# Side-chain recognition of a DUF4224 protein by an antibody Fv

The target is a DUF4224 domain-containing protein from Betaproteobacteria.

Target sequence (unprefixed residues): MSSIRINKEELIELTGKQQTSAQVKWFKQHLNINIACDAKGPILNHAIYSELLKKQYGLIPEAPNAVKRPQVILRN

Starting Fv (heavy chain H: and light chain L:, each numbered sequentially): VH: EVQLVESGGGLVQPGGSLRLSCAASGFTFSLNTMHWVRQAPGKGLEWVAGILLYDGSSYYADSVKGRFTISADTSKNTAYLQMNSLRAEDTAVYYCARDLLSEPGTFAYWGQGTLVTVSS VL: DIQMTQSPSSLSASVGDRVTITCRASQDVGFKLAWYQQKPGKAPKLLISWDNHLQSGVPSRFSGSGSGTDFTLTISSLQPEDFATYYCQQGRSFPFTFGQGTKVEIK

Folding the sequences together gives this model.
Amino acid sequence: MSSIRINKEELIELTGKQQTSAQVKWFKQHLNINIACDAKGPILNHAIYSELLKKQYGLIPEAPNAVKRPQVILRN
Amino acid sequence: EVQLVESGGGLVQPGGSLRLSCAASGFTFSLNTMHWVRQAPGKGLEWVAGILLYDGSSYYADSVKGRFTISADTSKNTAYLQMNSLRAEDTAVYYCARDLLSEPGTFAYWGQGTLVTVSS
Amino acid sequence: DIQMTQSPSSLSASVGDRVTITCRASQDVGFKLAWYQQKPGKAPKLLISWDNHLQSGVPSRFSGSGSGTDFTLTISSLQPEDFATYYCQQGRSFPFTFGQGTKVEIK
């Protein structure tokens, strides 16, 4: 099991925003997170994004399959 | 351009099974949730099932839980609905739908629908 | 589950009339409400997404208002092509639920 970083094209598709600052604002407004950035923009992997979606929907995980939890990358 | 095409509907007897397919194109499949929404003849819309494409987590309306299974094959950009133990009240047009990526649960893209008729 | 109740179930109006359709949620859904239009034999079409945002290509005579539990879809000047059934739908949580629909008939 691996967690791949959401790339630039995926971030644009996800947020609808081209600029990093607009993407950061989007994450705060829609997911209530202060996302950290590097030179490539917001730092978010697919596994963490899926967990944020589940929380937003009020969903309960179906099975105990969390052998390793992704590190939270919402820090600088 | 986002496109969704359903297939697999038809006539089936009560207690029977059908598998619906939804072929998708024009978006990053793994970021989305995909959904099935049905509409019985002359009736309103009912959400049936949803799947988070990244890890396969799936969710169901109480009316179908235990009988229907939603799944996806991300390599084929296709979602499926396996319908078992079908009942007359499952008769409906079944739509696959994709939500707006920025508004999970807002269905911006719909297929044409496929009719499932459950009748003796 | 969040129940969505639309009013009225059906209405008849003349071309040019102002039409309003209401939608009440059984729980606070914040701004997470969408409106759809469905014509016979066709899939639903998204008209208005969250926070009453009008979708691209939808005529400006359509507007949404409200938040929390009470929402309204307004057609400011009804046109012949607006004959359809309209649905509200909450997007706050599973299971996603629709109102029962409002059928709009043109006199």

Every structure and binding effect described here is calculated, and none has been measured.

## 1. H:Phe27Leu + H:Asp99Gly

H:Phe27Leu + H:Asp99Gly leaves predicted binding about unchanged. In the starting design, H:Phe27 of CDR-H1 has no lasting contact with the target, while H:Asp99 of CDR-H3 hydrogen-bonds to Tyr57. Glycine has no side chain to make that bond, but the variant cannot be placed reliably on the target, so the tie says little about either position. The starting design remains the template, the best design so far and the basis of the next variant.

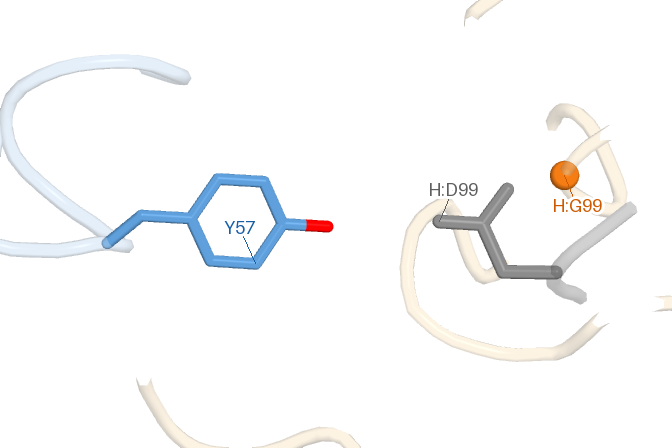
H:Asp99Gly near Tyr57, with the old side chain in gray, the new in orange and target residues in blue. Only one of the repeated predictions is pictured each time, with dashes for its possible hydrogen bonds; only those that persist from model to model count as bonds in the text.

## 2. H:Tyr54Val + H:Ser57Thr

A predicted gain follows from H:Tyr54Val + H:Ser57Thr, both in CDR-H2. The tyrosine lay against His46, Ala47 and Ser50, whereas valine touches His46, Tyr49 and Ser50. H:Thr57 rests on Lys54 in place of the serine's hydrogen bond.

The Fv shifts: the H:Leu31 backbone now bonds to Tyr49, and H:Asp55 bonds to Ser50 and escapes the like charge of Glu51. A compact side chain at H:54 may let the loop sit better on this helix, though the two replacements are not separated. This variant becomes the template.

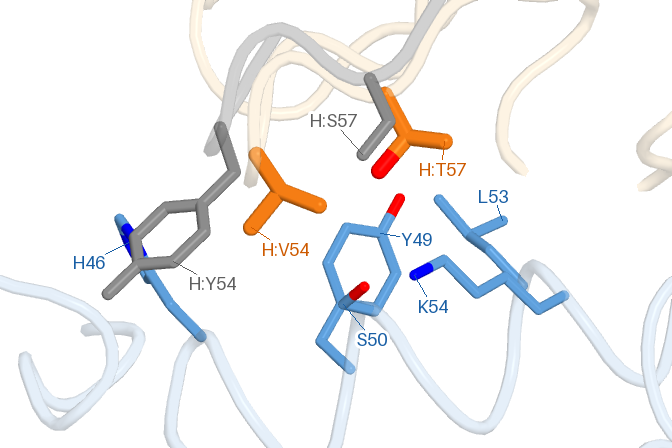
H:Tyr54Val + H:Ser57Thr beside His46, Tyr49, Ser50 and Lys54, with the old binder laid onto the new pose.

## 3. H:Asp99Ile + L:Phe31Gln

H:Asp99Ile + L:Phe31Gln gives a predicted loss. H:Asp99 both bonded to and lay against Tyr57, and L:Phe31 of CDR-L1 covered the target loop from Val67 to Pro70. Neither new residue holds a contact, and in the shifted pose H:Thr33 also lets go of Tyr57. Isoleucine cannot hydrogen-bond through its side chain and glutamine lacks a broad nonpolar face, so either could be responsible. The template stands.

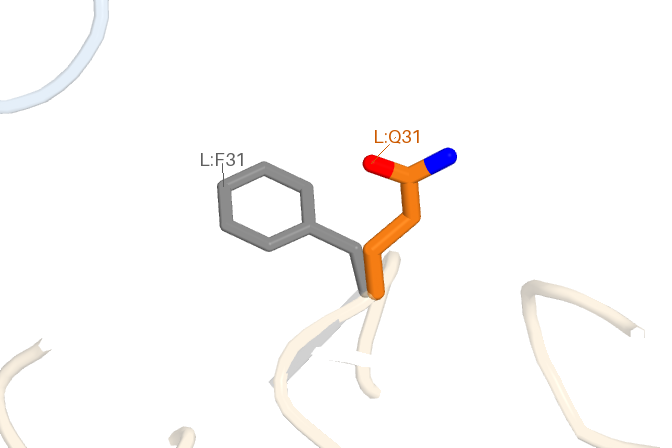
L:Phe31Gln, with the old binder laid onto the new pose and no target residue near enough to draw.

## 4. H:Leu31Met + H:Ser102Phe

With H:Leu31Met + H:Ser102Phe, the prediction is a loss. Methionine in CDR-H1 keeps the leucine's contacts with Ile6, Glu10 and Tyr49, backbone hydrogen bond included. In CDR-H3, H:Ser102 only grazed Leu14, Trp26 and His30, while phenylalanine presses against Leu14, Thr15, Gly16, Trp26 and Arg75. The added contacts do not explain the outcome, and neither replacement is kept.

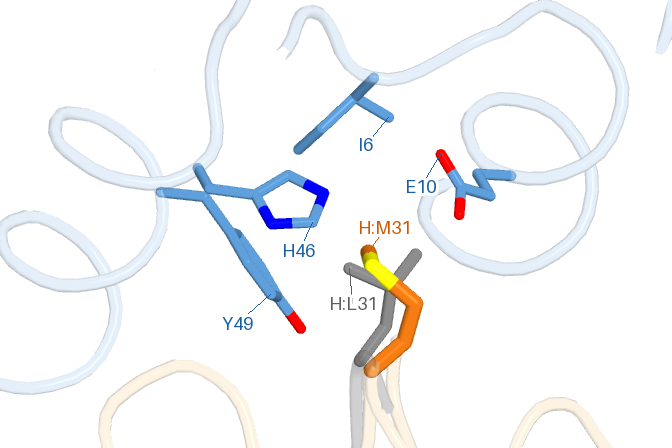
H:Leu31Met among Ile6, Glu10, His46 and Tyr49.

## 5. H:Val54Trp + L:Asn52Trp

The pair H:Val54Trp + L:Asn52Trp brings a predicted loss. H:Trp54 bonds to Ser50 and touches Leu53, but gives up the valine's contacts with His46 and Tyr49. The pose moves, and H:Leu31 loses Ile6 and its backbone bond to Tyr49. In CDR-L2, L:Trp52 finds no steady partner where asparagine brushed Arg69. The indole at H:54 may be too large for the valine's seat. The template is unchanged.

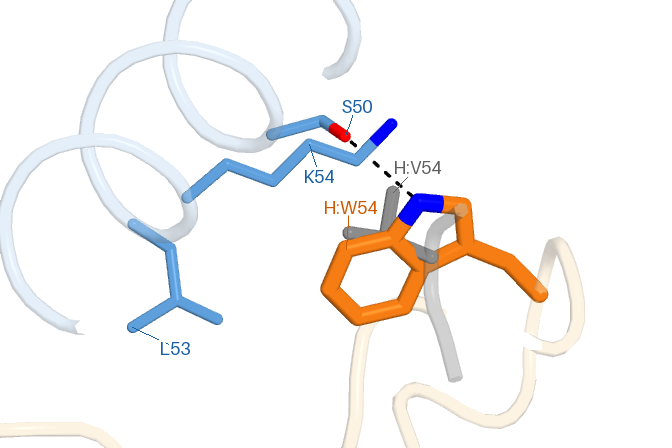
H:Val54Trp near Ser50, Leu53 and Lys54, with the old binder laid onto the new pose.

## 6. H:Asp55Asn + H:Asp99Glu

Although chemically conservative, H:Asp55Asn + H:Asp99Glu produces a predicted loss. H:Asn55 still bonds to Ser50, but a neutral amide cannot keep the aspartate's salt bridge with Lys54. The longer H:Glu99 retains the bond to Tyr57 without lying against it, and H:Thr33 loses its own bond to that residue as the Fv shifts. Charge at H:55 and length at H:99 may both matter. Both aspartates stay.

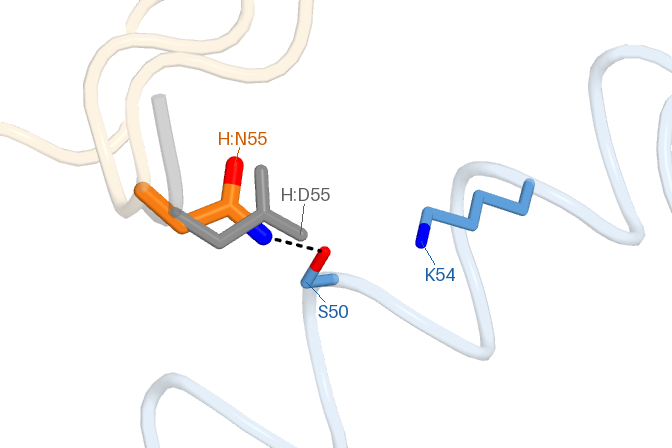
H:Asp55Asn beside Ser50 and Lys54.

## 7. H:Val54Tyr + L:Asn52Trp

A predicted loss results from H:Val54Tyr + L:Asn52Trp. The restored tyrosine touches His46 and Ala47, leaving Tyr49 and Ser50. Features of the starting pose return: H:Asp55 is again near Glu51, and H:Leu31 lacks its backbone bond to Tyr49. This supports a preference for valine, although L:Trp52, again without a partner, could share the cost here and in variant 5. The template is retained.

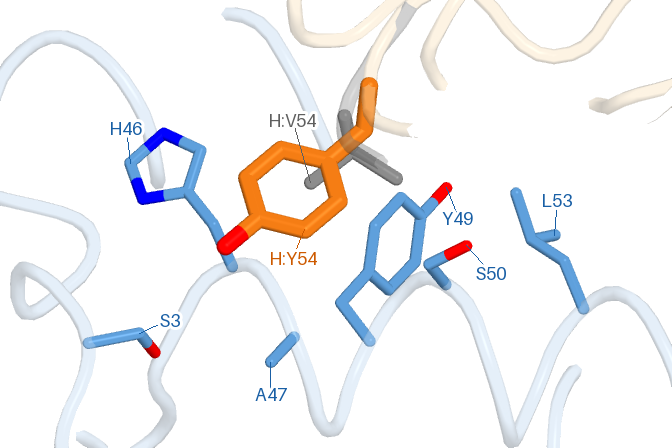
H:Val54Tyr near His46, Ala47, Tyr49 and Ser50.

## 8. H:Phe27Asn + L:Ser93Gly

H:Phe27Asn + L:Ser93Gly is predicted to be roughly neutral. Old and new residues alike only skim the target, H:27 at Glu13 and L:93, in CDR-L3, at Tyr57. Nearby, H:Thr28 trades a backbone bond to Glu13 for packing, and H:Asp99 no longer lies against Tyr57. Both replaced side chains appear peripheral to recognition. The template does not change.

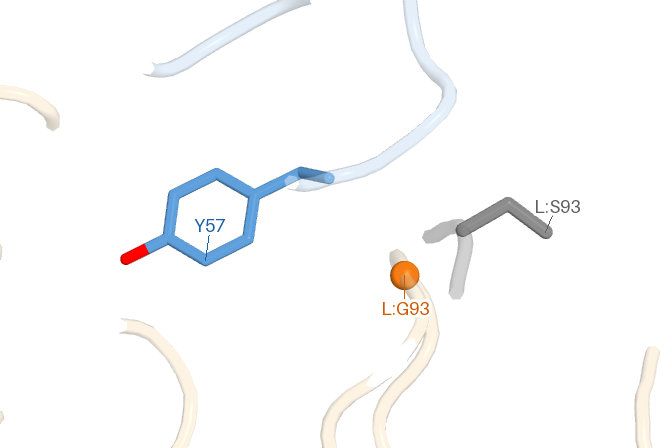
L:Ser93Gly next to Tyr57.

## 9. H:Leu31Met + L:Ser93Tyr

For H:Leu31Met + L:Ser93Tyr, the outcome is a predicted loss. Methionine keeps Ile6, Glu10 and Tyr49 and reaches Leu14, but the backbone bond to Tyr49 is gone. L:Tyr93 settles on Gly58, where serine only brushed neighbouring Tyr57. Both variants containing H:Met31 fare worse, which hints that branched leucine fits better than a flexible chain, though methionine is never tested alone. The variant is set aside.

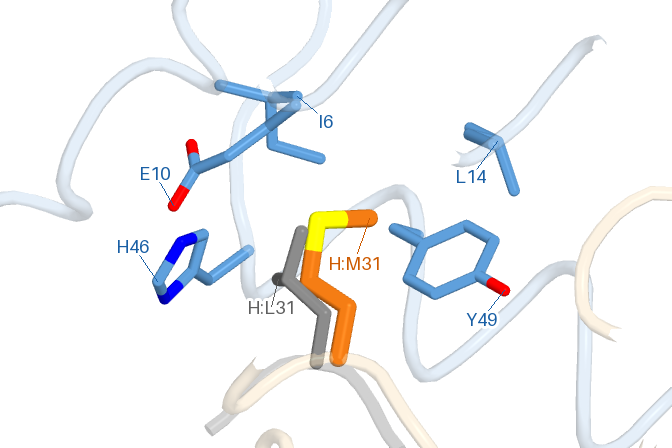
H:Leu31Met with Ile6, Glu10, Leu14 and Tyr49.

## 10. H:Phe27Asn + H:Leu31Phe

Combining H:Phe27Asn + H:Leu31Phe leads to a predicted loss. H:Phe31 keeps the leucine's contacts and adds Leu14 and His46. However, the pose shifts, H:27 drifts from Glu13, and H:Thr28 loses both its hydrogen bonds to Glu13 and its contact with Glu10. Since H:Asn27 was tolerated in variant 8, the ring at H:31 is the likelier cause, perhaps by displacing the rest of CDR-H1. Neither replacement is carried forward.

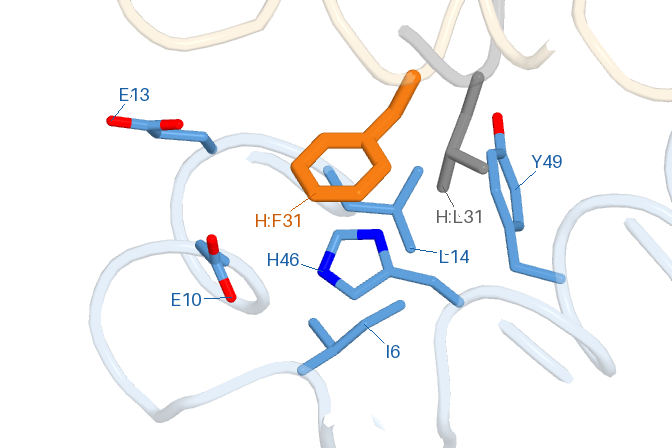
H:Leu31Phe among Ile6, Glu10, Leu14, His46 and Tyr49, with the old binder laid onto the new pose.

## 11. H:Thr33Asn + H:Asp99Arg

H:Thr33Asn + H:Asp99Arg registers a predicted loss. Both original residues bonded to Tyr57 and lay against it. H:Asn33, in CDR-H1, keeps only the hydrogen bond, while the long, positive H:Arg99 bonds to Tyr49 instead. Together they loosen the enclosure of Tyr57, which seems better served by short polar side chains. The template holds.

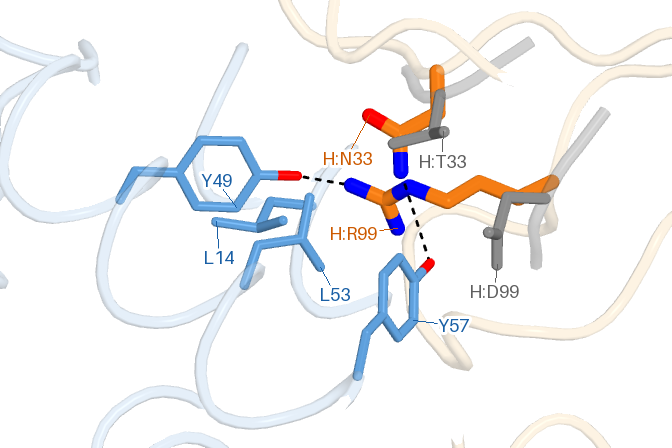
H:Thr33Asn + H:Asp99Arg near Tyr49, Leu53 and Tyr57.

## 12. H:Gly105Asp + L:Leu54Pro

The prediction for H:Gly105Asp + L:Leu54Pro is a loss. Aspartate in CDR-H3 meets Tyr57, which glycine scarcely touched, but H:Asp99 and H:Pro104 stop packing there as the pose moves. In CDR-L2, proline drops the leucine's faint contact with Leu74, and L:Phe31 loses Arg69. Crowding at Tyr57 and a constrained light-chain backbone are both plausible causes. Neither replacement is adopted.

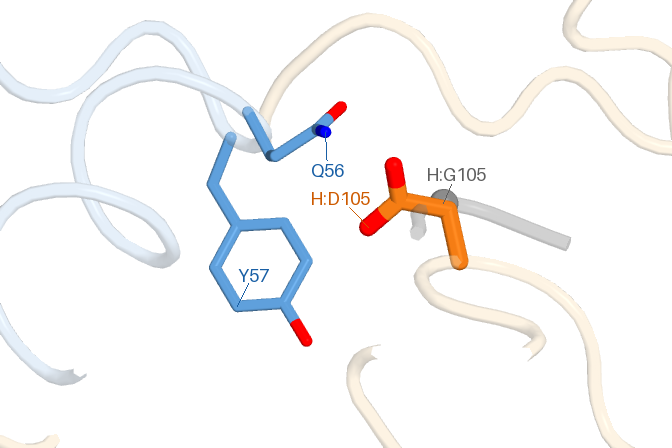
H:Gly105Asp beside Gln56 and Tyr57.

## 13. H:Val54His + L:Phe94Ile

H:Val54His + L:Phe94Ile incurs a predicted loss. Of the valine's partners, histidine keeps only His46, and the H:Leu31 backbone bond to Tyr49 disappears, as it did with tryptophan and tyrosine. In CDR-L3, phenylalanine spanned Tyr57 and Leu59, but isoleucine reaches only Leu59. Rings at H:54 seem consistently awkward, though the lost Tyr57 contact may also count. The template stays in place.

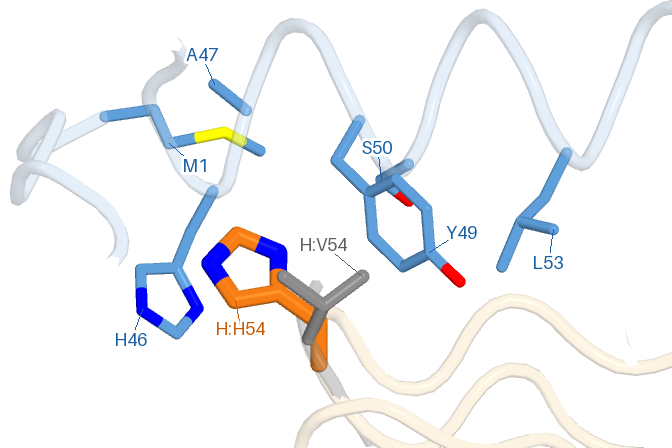
H:Val54His near His46, Tyr49 and Ser50.

## 14. H:Thr57Ser + L:Phe31Tyr

H:Thr57Ser + L:Phe31Tyr yields a predicted gain. The restored serine only grazes Lys54, on which threonine rested, and L:Tyr31 covers the same Val67 to Pro70 stretch as phenylalanine. A hydroxylated ring may suit a loop that mixes nonpolar and charged residues, but no new bond appears and the contacts leave the gain unexplained. Threonine proves dispensable, which points to valine as the useful part of variant 2. This variant is the new template.

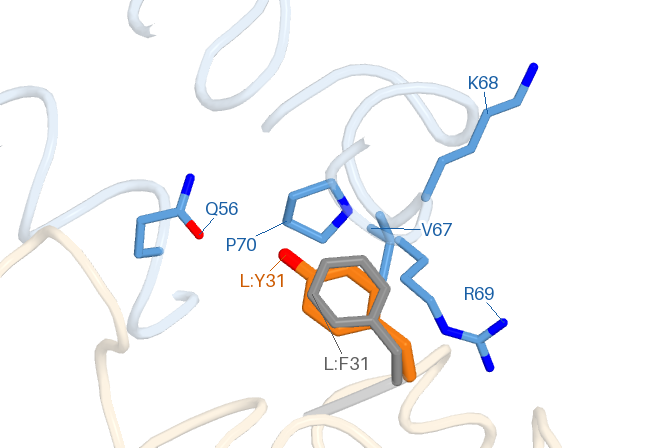
L:Phe31Tyr alongside Val67, Lys68, Arg69 and Pro70.

## 15. H:Asn32Asp + H:Leu101Arg

From H:Asn32Asp + H:Leu101Arg comes a predicted gain. H:32, in CDR-H1, has no steady target contact before or after. In CDR-H3, H:Leu101 lay among Leu14, Leu31, Tyr49, Leu52 and Leu53, with a backbone bond to Tyr49. Arginine keeps Leu14 and turns to Glu13, forming a salt bridge and a hydrogen bond to its backbone.

H:Val54 also gains a backbone bond to His46, while H:Leu31 loses its bond to Tyr49. Arginine plausibly suits this site because its aliphatic stem can pack while its tip pairs with the acid, though an indirect contribution from H:Asp32 remains possible. Both replacements enter the template.

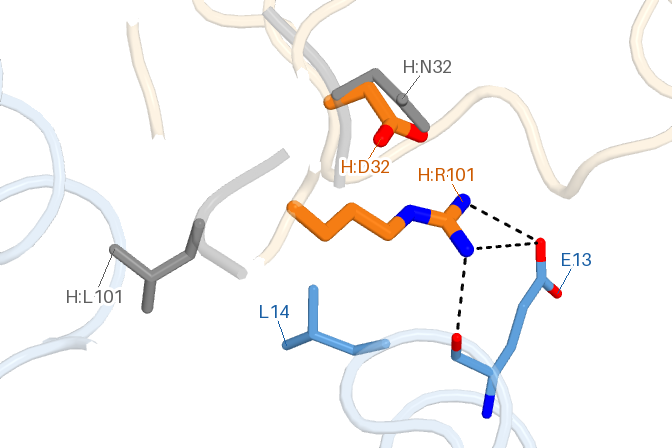
H:Asn32Asp + H:Leu101Arg with Glu13 and Leu14, the old binder laid onto the new pose.

## 16. L:Gly30Met + L:Phe94Leu

L:Gly30Met + L:Phe94Leu makes no appreciable difference to predicted binding. Methionine in CDR-L1 rests on Val67, which glycine hardly reached. L:Leu94 preserves the phenylalanine's contacts with Tyr57 and Leu59 and its backbone-to-backbone bond with Tyr57. An aromatic ring thus seems unnecessary at L:94, provided both target residues are covered. The template is kept.

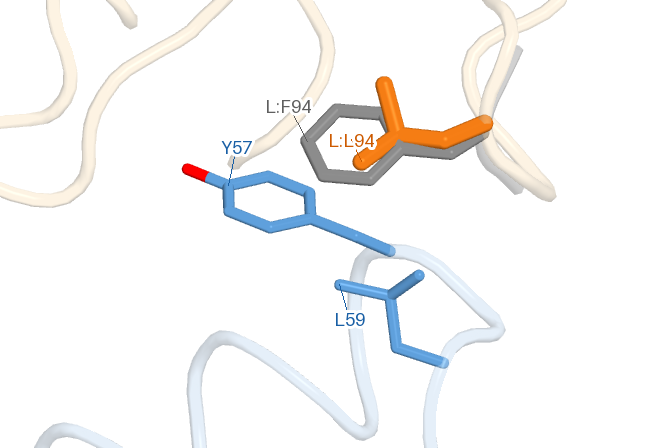
L:Phe94Leu against Tyr57 and Leu59.

## 17. H:Arg101Leu + L:Lys32Leu

H:Arg101Leu + L:Lys32Leu causes a large predicted loss. H:Leu101 still touches Glu13 and Leu14 but can make neither the salt bridge nor the hydrogen bond. In CDR-L1, leucine forfeits the lysine's bond to Gln56. H:Thr28 also loses its bonds to Glu13, and a new salt bridge from H:Arg98 to that residue evidently does not compensate. The result supports the value of H:Arg101, though the loss cannot be divided between the two replacements. The template is unchanged.

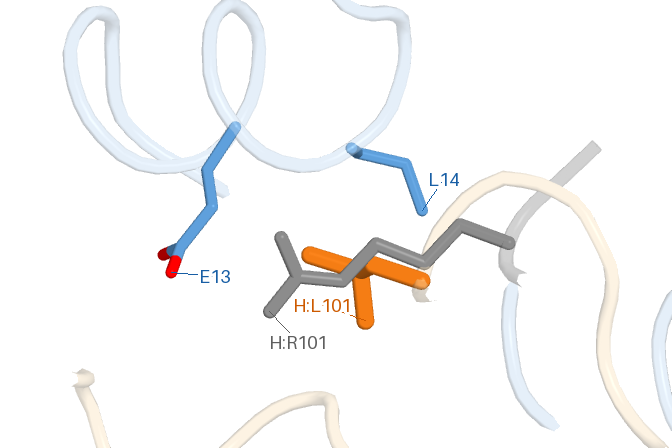
H:Arg101Leu beside Glu13 and Leu14.

## The final design and what the target favors

The best design is variant 15, which carries H:Asn32Asp + H:Tyr54Val + H:Leu101Arg + L:Phe31Tyr, with H:57 back at serine. It shows a large predicted gain over the start, and its interface is modelled with confidence.

Final sequence: VH: EVQLVESGGGLVQPGGSLRLSCAASGFTFSLDTMHWVRQAPGKGLEWVAGILLVDGSSYYADSVKGRFTISADTSKNTAYLQMNSLRAEDTAVYYCARDLRSEPGTFAYWGQGTLVTVSS VL: DIQMTQSPSSLSASVGDRVTITCRASQDVGYKLAWYQQKPGKAPKLLISWDNHLQSGVPSRFSGSGSGTDFTLTISSLQPEDFATYYCQQGRSFPFTFGQGTKVEIK

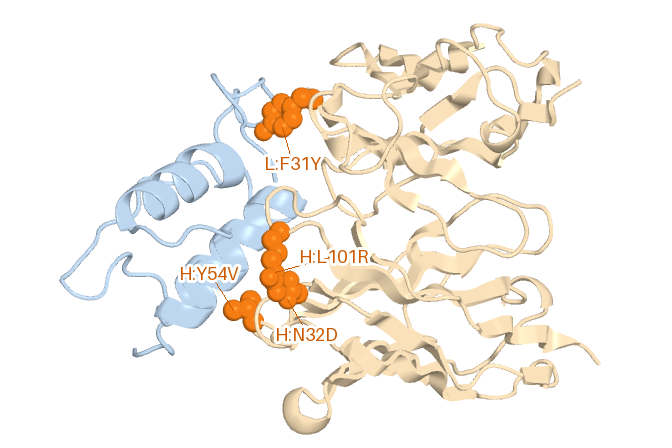
The final complex, with the target in pale blue, the binder in pale orange and side chains that differ from the start as orange spheres.

The predictions favor a close enclosure of Tyr57. Short polar residues, H:Thr33 and H:Asp99, supply hydrogen bonds, while H:Leu52, H:Pro104, L:Phe94 and L:Phe96 supply nonpolar surface. Leucine appears acceptable at L:94. Along the same target helix, they favor compact valine at H:54 against His46, Tyr49 and Ser50, leucine at H:31 against Ile6, His46 and Tyr49, and a hydrogen-bond donor, L:Lys32, at Gln56.

Around this core, the models favor complementary charges: H:Arg101 at Glu13, supported by H:Thr28, and H:Asp55 at Lys54. H:Glu103 pairs with Arg75 and L:Asp51 with Arg69, although neither is varied. The Val67 to Pro70 loop is best matched by an aromatic residue at L:31, with tyrosine in the best design.

The predictions argue against rings at H:54, methionine or phenylalanine at H:31, longer side chains or isoleucine at H:99, and removal of the charges at H:55, H:101 and L:32. Extra bulk at H:102, H:105, L:52 or L:93 also appears only in variants with predicted losses. Because every replacement is tested in a pair, these preferences are inferences, but together they favor side chains that fit without disturbing their neighbours' bonds over those that simply touch more of the target.